Nanobody substitutions at the surface of a LuxR family transcriptional regulator

A phenylalanine on a β-strand lies at the heart of this site, offering a binder both an aromatic ring to rest against and a backbone to hydrogen-bond with. It belongs to the target, a LuxR family transcriptional regulator from Bacillota, and the binder is a nanobody (VHH). All structures and effects on binding described here are predicted by computation, and none has been measured.

Target sequence: MVQKADRAKLVQQYKEIPIEAGVYQIRNTVNGKIFLNSTFNLKSINGRVITLKLGTDNNRELQKDWNELGEQAFVFEVLEVLKKSDNPFVVPKDELKKMLDSWFDKLQPYGERGYHTLK

Starting nanobody sequence: QVQLVESGGGLVQTGGSLRLSCAASGRSISDYNVGWFRQAPGKEREFVSSISRITGLIFYANSVKGRFTISRDNAKNTVYLQMNSLKAEDTAVYYCAANNGLTLTSPRVEDYDYWGQGTQVTVSS

In silico complex, binder last:
């Protein structure tokens, strides 16, 4: 049986490192442009920040603004976390895509509003 | 809910160093994104540095990058700001701030819910 102190420690560790899928945004506070993306692991946002700090991010417009304004200009925020489902007919990849598409519809992060190109 | 107390401020000459501490009580500091802000007389409170609770992301204001280092010691329930190569323009009241929402890191004052009372740093020539 896990003792009370050991259980409290486990709960604390869980709170510190959530590993969940979701949708996040990067917002430039100077010009209001946003970058919108999803991931199966929200901790992977660290990898994005590393590419921006190194100057190697795939989004050329975001990288340009990051280089000019510095990291202090940007807010990183989780918009929605994908809840796990016990339903065997729910495909997590499809649900995450629907979630991301819904946020694209809401935020319209194209042109002056963001770092995405409308297709 | 969480209480934050800054310490370590003082008078220091240009080029000197100070280490500020933000001690948390009531809650574990590891549950919070923590930021350092500063306010010079007659100016608005401005971002200095932040550390994210979830990912450990660290951001710095352009004016302090390379000179200041933020760190967290969960065992001591404290966040530190090591300030090196201090300049006259670093003179300000320094505030520790925290939030525990979905914002991972932010330079904005309004994204932080909990604030300390501040510690004065004065850099003289």
């Amino acid at each position: 049986m896990v003792q009370k102190a050991d259980r409290a420690k486990l709960v604390q560790q869980y709170k510190e490192i959530p590993i969940e899928a979701g949708v996040y945004q990067i917002r430039n506070t100077v010009n209001g442009k946003i970058f919108l993306n999803s991931t199966f692991n929200l901790k992977s946002i660290n990898g994005r920040v590393i590419t921006l700090k190194l100057g190697t991010d795939n989004n050329r417009e975001l990288q340009k603004d990051w280089n000019e304004l510095g990291e202090q200009a940007f807010v990183f925020e989780v918009l929605e976390v994908l809840k796990k489902s016990d339903n065997p007919f729910v495909v997590p990849k499809d649900e995450l895509k629907k979630m991301l598409d819904s946020w694209f519809d809401k935020l319209q992060p194209y042109g002056e509003r963001g770092y995405h190109t409308l297709k | 809910q969480v209480q934050l107390v800054e310490s370590g401020g003082g008078l220091v000459q240009t080029g000197g160093s100070l280490r500020l501490s933000c001690a948390a009580s009531g809650r574990s500091i590891s549950d919070y994104n923590v930021g350092w802000f500063r306010q010079a007389p007659g100016k608005e409170r401005e971002f200095v540095s932040s550390i994210s609770r979830i990912t450990g992301l660290i951001f710095y204001a352009n004016s302090v990058k390379g000179r200041f280092t933020i760190s967290r010691d969960n065992a001591k329930n404290t966040v530190y700001l090591q300030m090196n190569s201090l300049k006259a323009e670093d003179t300000a009241v320094y505030y520790c701030a925290a939030n525990n929402g979905l914002t991972l890191t932010s330079p904005r004052v309004e994204d932080y819910d909990y604030w300390g009372q501040g510690t004065q740093v004065t850099v003289s020539s």

Residues are numbered sequentially along each chain, with no antibody numbering scheme. In the starting model, the binder's CDR3 loop runs along the target strand, with Leu104 and Thr105 making backbone hydrogen bonds to the central phenylalanine, Phe76, and Leu102 doing the same to target Val78. In CDR2, Thr55 and Leu57 meet a helical stretch of the target bearing Lys43, Asn46 and Val49, while Phe59 occupies a largely nonpolar patch nearby. The framework contributes too: Phe47 and Asn62 lie against target Gln72, and Lys65 forms a salt bridge with target Glu71. Each candidate is made from, and compared with, the best design so far, called the parent sequence.

The substitution R108E, in CDR3, is predicted to boost binding. The original arginine touches target Val75 but holds its positive charge close to that of target Arg27. Glutamate forms a salt bridge with Arg27 and rests against target Thr29. Turning a repulsion into an attraction probably explains the gain, which comes even though binder Thr105 loses its packing against target Phe76. Glu108 is carried forward.

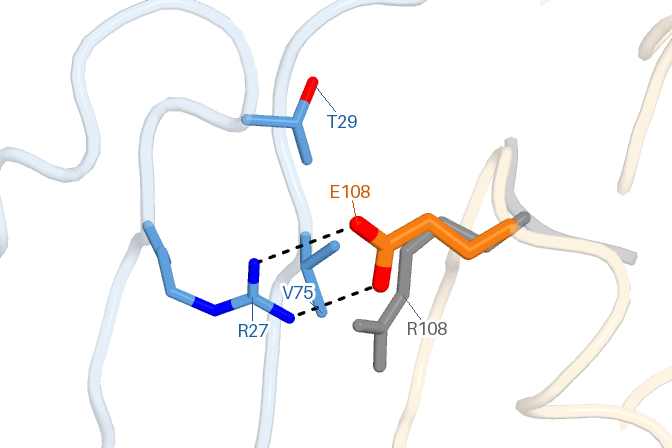
R108E is shown beside target Arg27, Thr29 and Val75, with the old side chain in gray, the new one in orange and the target residues in blue. These views use one predicted model apiece and draw its polar contacts as dashes; the description keeps to bonds found in a majority of the models.

A candidate combining I54L in CDR2 with S106L in CDR3 ranks far lower. In the parent sequence, Ile54 has no persistent contact with the target, whereas Ser106 sits against target Val75. The candidate cannot be placed reliably on the target, so its contacts are unknown. Leucine may be too bulky for the serine's position, but the two effects cannot be separated, and neither substitution is kept.

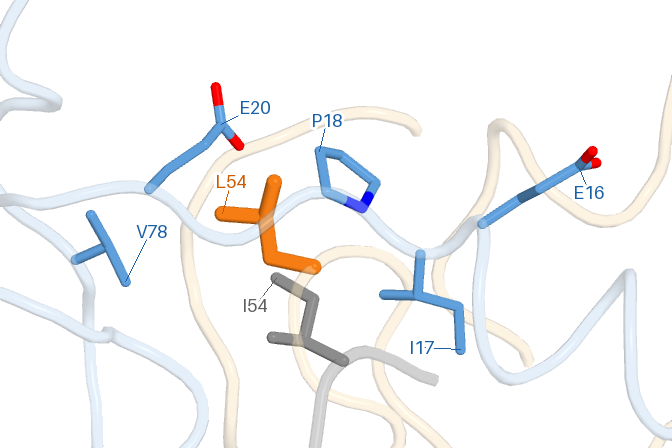
I54L is shown with target Glu16, Ile17, Pro18, Glu20 and Val78.

With G56D, in CDR2, computed binding goes up. Neither the glycine nor the aspartate touches the target consistently, so direct contacts do not explain the result. Aspartate might restrict a flexible part of the loop, or its charge might suit the lysines on this face of the target from a distance. Asp56 joins Glu108 in the parent sequence.

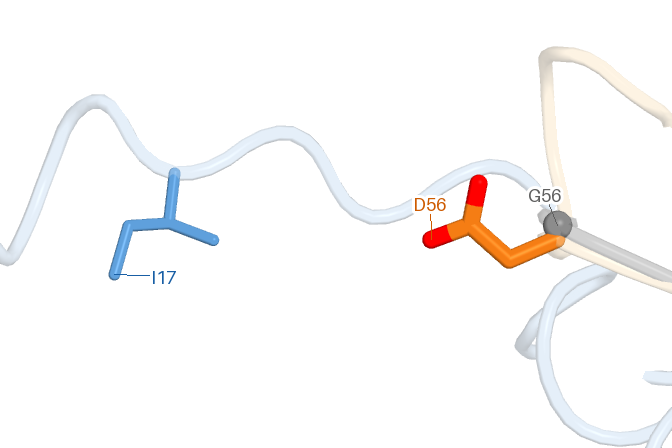
G56D is shown with target Ile17.

Together, L57A in CDR2 and L102I in CDR3 are predicted to diminish binding sharply. Binder Leu57 at this stage spans target Asn46, Val49 and Phe76, of which alanine reaches only Asn46. Ile102 preserves the backbone hydrogen bond to target Val78 but loses the leucine's packing against it. Other contacts shift as well: binder Ile54 meets target Leu42, binder Thr55 trades its hydrogen bonds to target Asn46 for contact with Ile45, and binder Pro107 loses touch with target Thr29. Poorer nonpolar packing at either or both substituted positions is a likely cause, and the parent sequence stands.

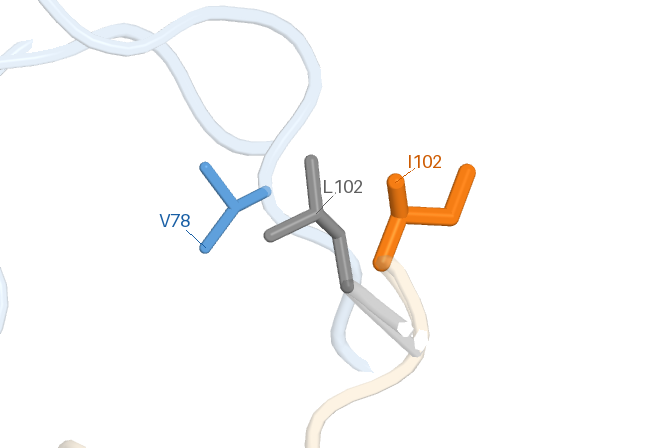
L102I is shown with target Val78.

The CDR3 substitution T103V is predicted to be tolerated, leaving the ranking about the same. Threonine only grazes target Val75, Phe76 and Glu77, while valine settles against Glu77. The two side chains have nearly the same branched shape, so the result suggests that the threonine hydroxyl contributes little. The firmer contact brings no clear benefit, and Thr103 stays.

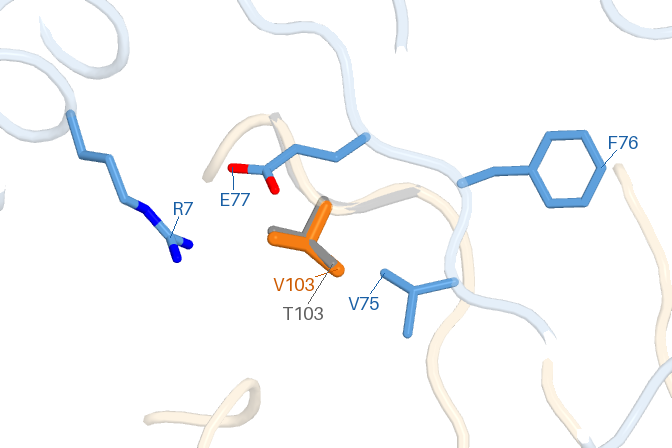
T103V is shown with target Arg7, Val75, Phe76 and Glu77, with the old binder laid onto the new pose.

The candidate carrying L57R and T105Y is predicted to bind much worse. In the parent sequence, Leu57 lies across target Asn46, Val49 and Phe76, and Thr105 pairs its backbone with that of Phe76. No dependable arrangement of the new complex emerges. Arginine would bring a charge to a mostly nonpolar contact, and tyrosine would put a large ring where the two backbones run close together. Either could be responsible, and both are dropped.

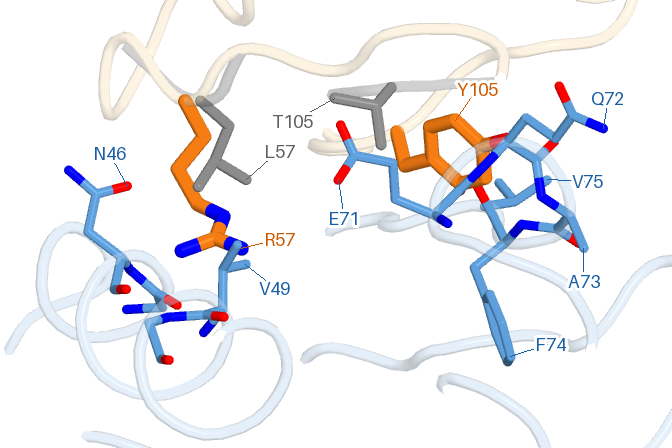
L57R and T105Y are laid onto the earlier design's pose, among target residues including Asn46, Val49, Phe74 and Val75.

S106K is predicted to be severely damaging. It replaces the small serine beside target Val75 with a long, positively charged side chain, and the position of the binder becomes uncertain. A lack of room next to the target strand is a plausible reason, and would also fit the earlier candidate containing S106L. The parent sequence keeps Ser106.

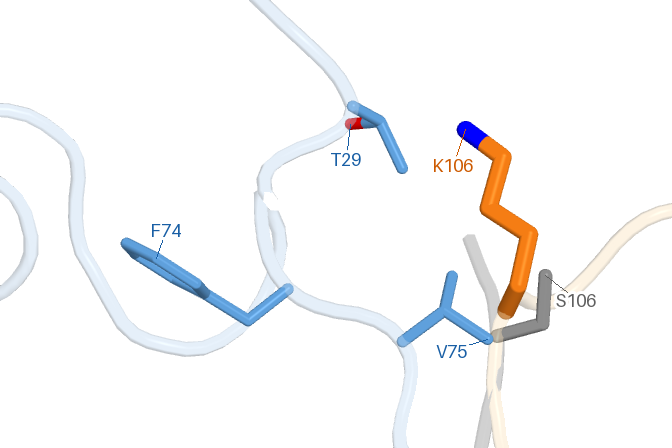
S106K is shown with target Thr29, Phe74 and Val75.

Computed binding goes down steeply with T103N. The light contacts of binder Thr103 with target Val75, Phe76 and Glu77 hardly account for so large a loss, and there is no trustworthy model of the new interface to inspect. Threonine and the tolerated valine both branch at the β-carbon, which favors an extended backbone, whereas asparagine does not. Position 103 may therefore help hold CDR3 in shape for pairing with the target strand. Threonine is retained.

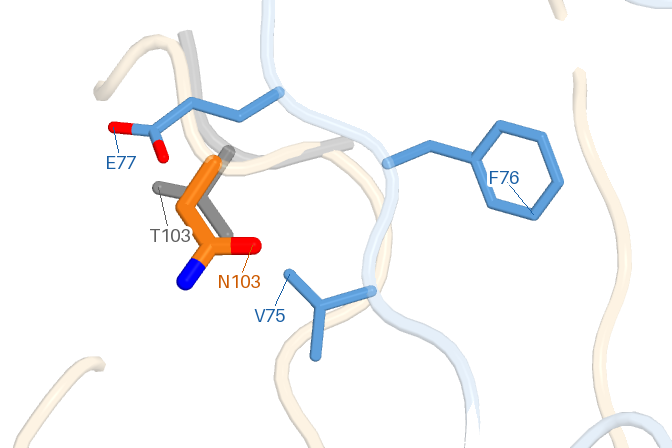
T103N is shown with target Val75, Phe76 and Glu77.

The CDR2 pair T55E and F59K ranks far lower than the parent sequence. Binder Thr55 leans on target Lys43 and hydrogen-bonds to Asn46, while the ring of binder Phe59 contacts target Val49, Trp66, Glu71 and Phe76. The new charges might seem to complement Lys43 and Glu71, yet the candidate finds no well-defined fit. Placing lysine among nonpolar groups may be costly, as may disturbing the threonine's hydrogen bonds. Neither substitution is adopted.

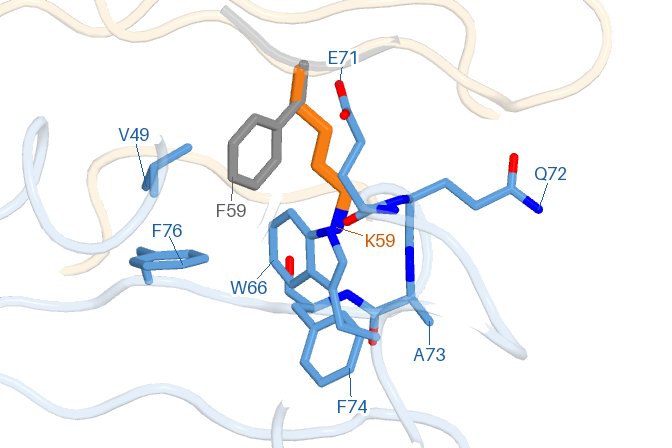
F59K is laid onto the earlier design's pose, among target residues including Val49, Trp66, Glu71 and Phe76.

D111E, in CDR3, is predicted to diminish binding. Aspartate just brushes target Arg27 and Val75, and glutamate makes no lasting contact with the target. Because the charge is unchanged, the extra methylene group may misplace the carboxylate or alter the loop, although such faint contacts support no firm explanation. Asp111 remains.

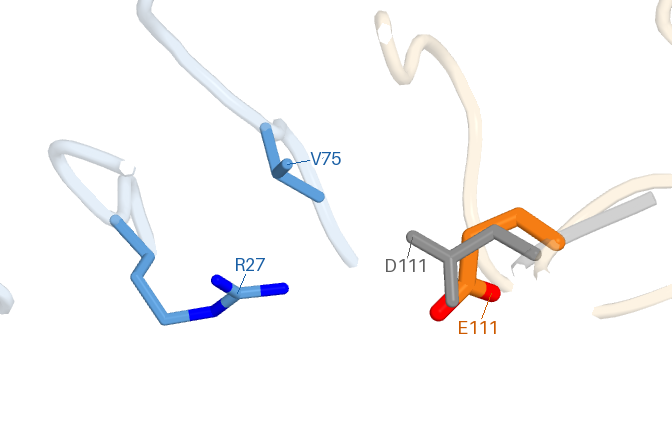
D111E is shown with target Arg27 and Val75.

The S106T candidate is predicted to bind far worse. Threonine lies against target Val75 just as serine does, so no lost contact explains the drop. It keeps the hydroxyl and adds only a methyl group. Taken with S106K, this suggests that the position has very little space for anything larger than serine, which again stays.

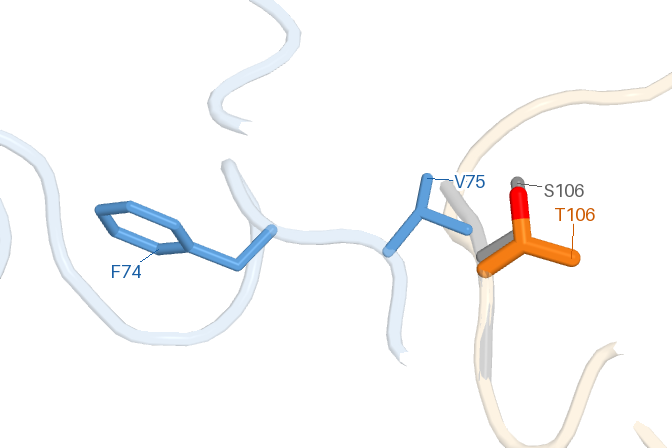
S106T is shown with target Phe74 and Val75.

Combining F59I in CDR2 with T105S in CDR3 is predicted to be advantageous. Isoleucine stays in contact with target Glu71 and Phe76 but no longer reaches Val49 or Trp66, and serine maintains the backbone hydrogen bond to Phe76. In the framework, Ala61 comes to rest against target Gln72. Meanwhile, binder Thr55 keeps only its backbone hydrogen bond to target Asn46, and binder Asn62 loses its bond to the backbone of target Leu69. The smaller side chains may let the binder seat more comfortably despite these losses, though neither can be credited alone. Both enter the parent sequence.

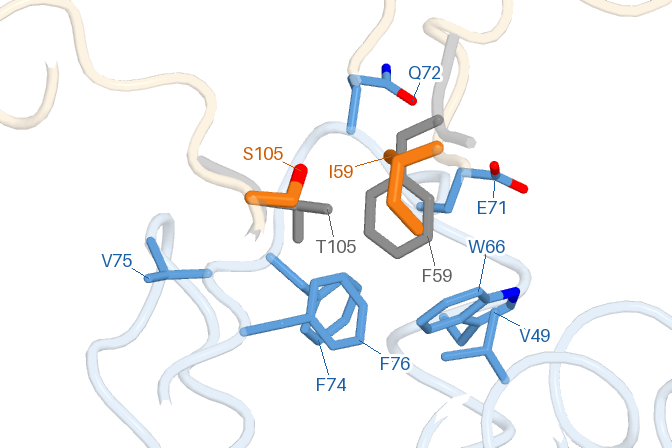
F59I and T105S are shown with target residues including Val49, Trp66, Glu71, Gln72 and Phe76.

With L102F, the design ranks much lower. Binder Leu102 engages target Val78 through both a backbone hydrogen bond and close packing, but the phenylalanine version yields no convincing complex. The rigid ring may not fit where leucine does. A need for leucine's particular shape would also agree with the packing lost by isoleucine in the earlier double substitution. Leu102 is kept.

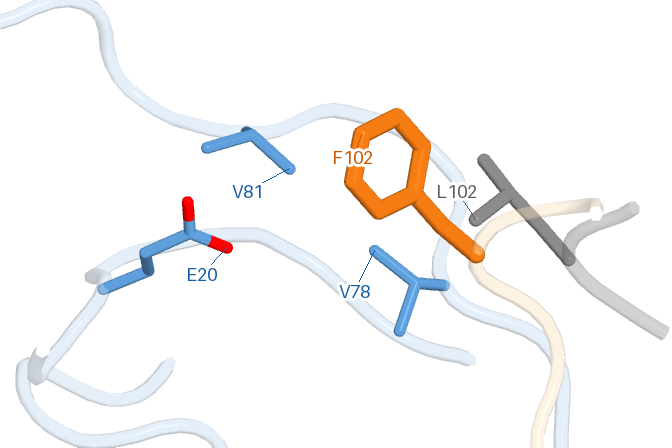
L102F is shown with target Glu20, Val78 and Val81.

I54K and S106W together are predicted to be highly damaging. In the parent sequence, Ile54 only skims target Lys43, and Ser106 still abuts target Val75. How the candidate would sit on the target is unresolved. Tryptophan is a likely source of trouble where even threonine fares badly, although a lysine near Lys43 could add repulsion. The pair is discarded.

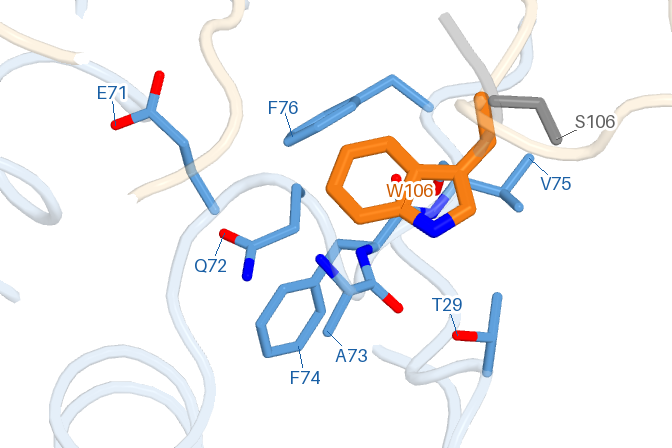
S106W is laid onto the earlier design's pose, among target residues including Thr29, Gln72, Phe74 and Val75.

Computed binding goes down with L104I, in CDR3. Isoleucine retains the leucine's backbone hydrogen bond to target Phe76 and its packing against Phe76 and Val78, and it also reaches Glu77. Elsewhere, binder Thr55 regains a hydrogen bond to target Asn46, while binder Pro107 parts from target Thr29. These exchanges do not clearly explain the decline, though moving the branch closer to the backbone may shift the loop. The parent sequence keeps Leu104.

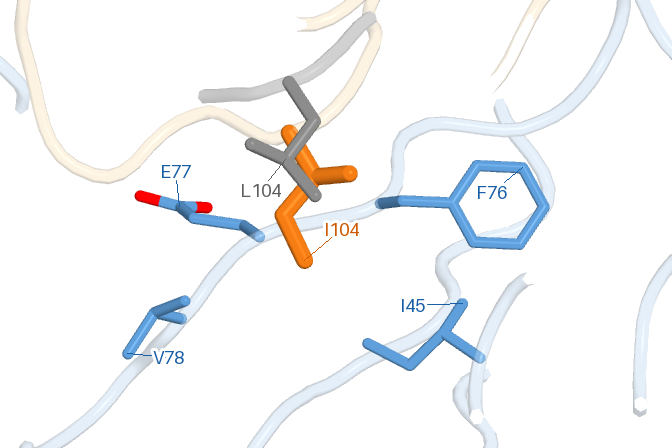
L104I is shown with target Ile45, Phe76, Glu77 and Val78, with the old binder laid onto the new pose.

A candidate with S105Y and S106E is predicted to bind much worse. The two serines lie along the target strand, the first bonded to the backbone of Phe76 and the second touching Val75. Their replacements leave the binding geometry undetermined. Crowding would be consistent with the other enlargements at these positions, although tyrosine at 105 appears only alongside a second substitution. Both serines stay.

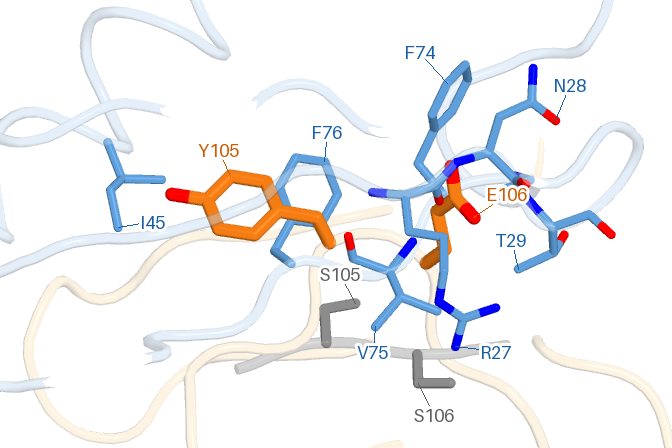
S105Y and S106E are laid onto the earlier design's pose, among target residues including Arg27, Thr29, Val75 and Phe76.

L57D is predicted to diminish binding greatly. Binder Leu57 covers target Asn46, Val49 and Phe76, and with aspartate no credible placement is found. A short, charged side chain would probably sacrifice that packing and be costly to shield from water. The earlier alanine and arginine candidates agree with a need for nonpolar bulk here, but only this one isolates the position. Leu57 is retained.

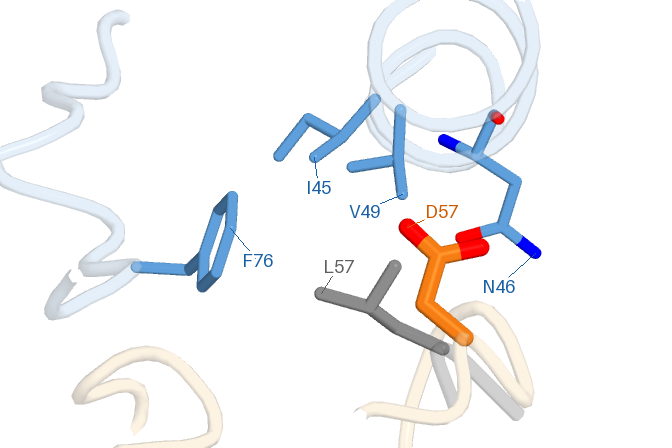
L57D is laid onto the earlier design's pose, with target Ile45, Asn46, Val49 and Phe76.

The best design overall carries G56D, F59I, T105S and R108E. It ranks far higher than the starting nanobody, and its interface is predicted with confidence.

Final nanobody sequence: QVQLVESGGGLVQTGGSLRLSCAASGRSISDYNVGWFRQAPGKEREFVSSISRITDLIIYANSVKGRFTISRDNAKNTVYLQMNSLKAEDTAVYYCAANNGLTLSSPEVEDYDYWGQGTQVTVSS

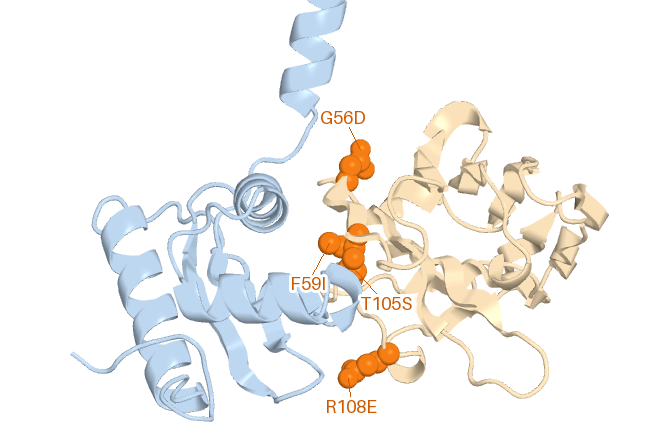
The whole final complex is shown with the target in pale blue, the binder in pale orange and the side chains that differ from the start as orange spheres.

Against this target, the predictions favor a CDR3 that pairs its backbone with target Phe76 and Val78 through binder positions 102, 104 and 105. They prefer leucine at 102 and 104, a β-branched threonine or valine at 103, and small side chains at 105 and 106, with serine at both in the best design. Target Arg27 is best met by an acidic residue at binder position 108, and aspartate is preferred to glutamate at 111. In CDR2, the favored pattern is aspartate at 56, which makes no steady contact, and nonpolar side chains facing target Phe76: leucine at 57 and isoleucine at 59, the latter assessed only together with Ser105. Around this core, the modelled interface keeps the hydrogen bonds of binder Thr55 and Ile58 to target Asn46 and Lys53, and the framework contacts with target Glu71 and Gln72.

The predictions disfavor a positive charge beside target Arg27, a charged residue at binder position 57 and possibly at 59, an aromatic ring at 102, and every enlargement of Ser106 tried. Along the target strand, even seemingly conservative exchanges such as serine to threonine or leucine to isoleucine can lower computed binding, so exact side-chain shape appears to matter more than added contact.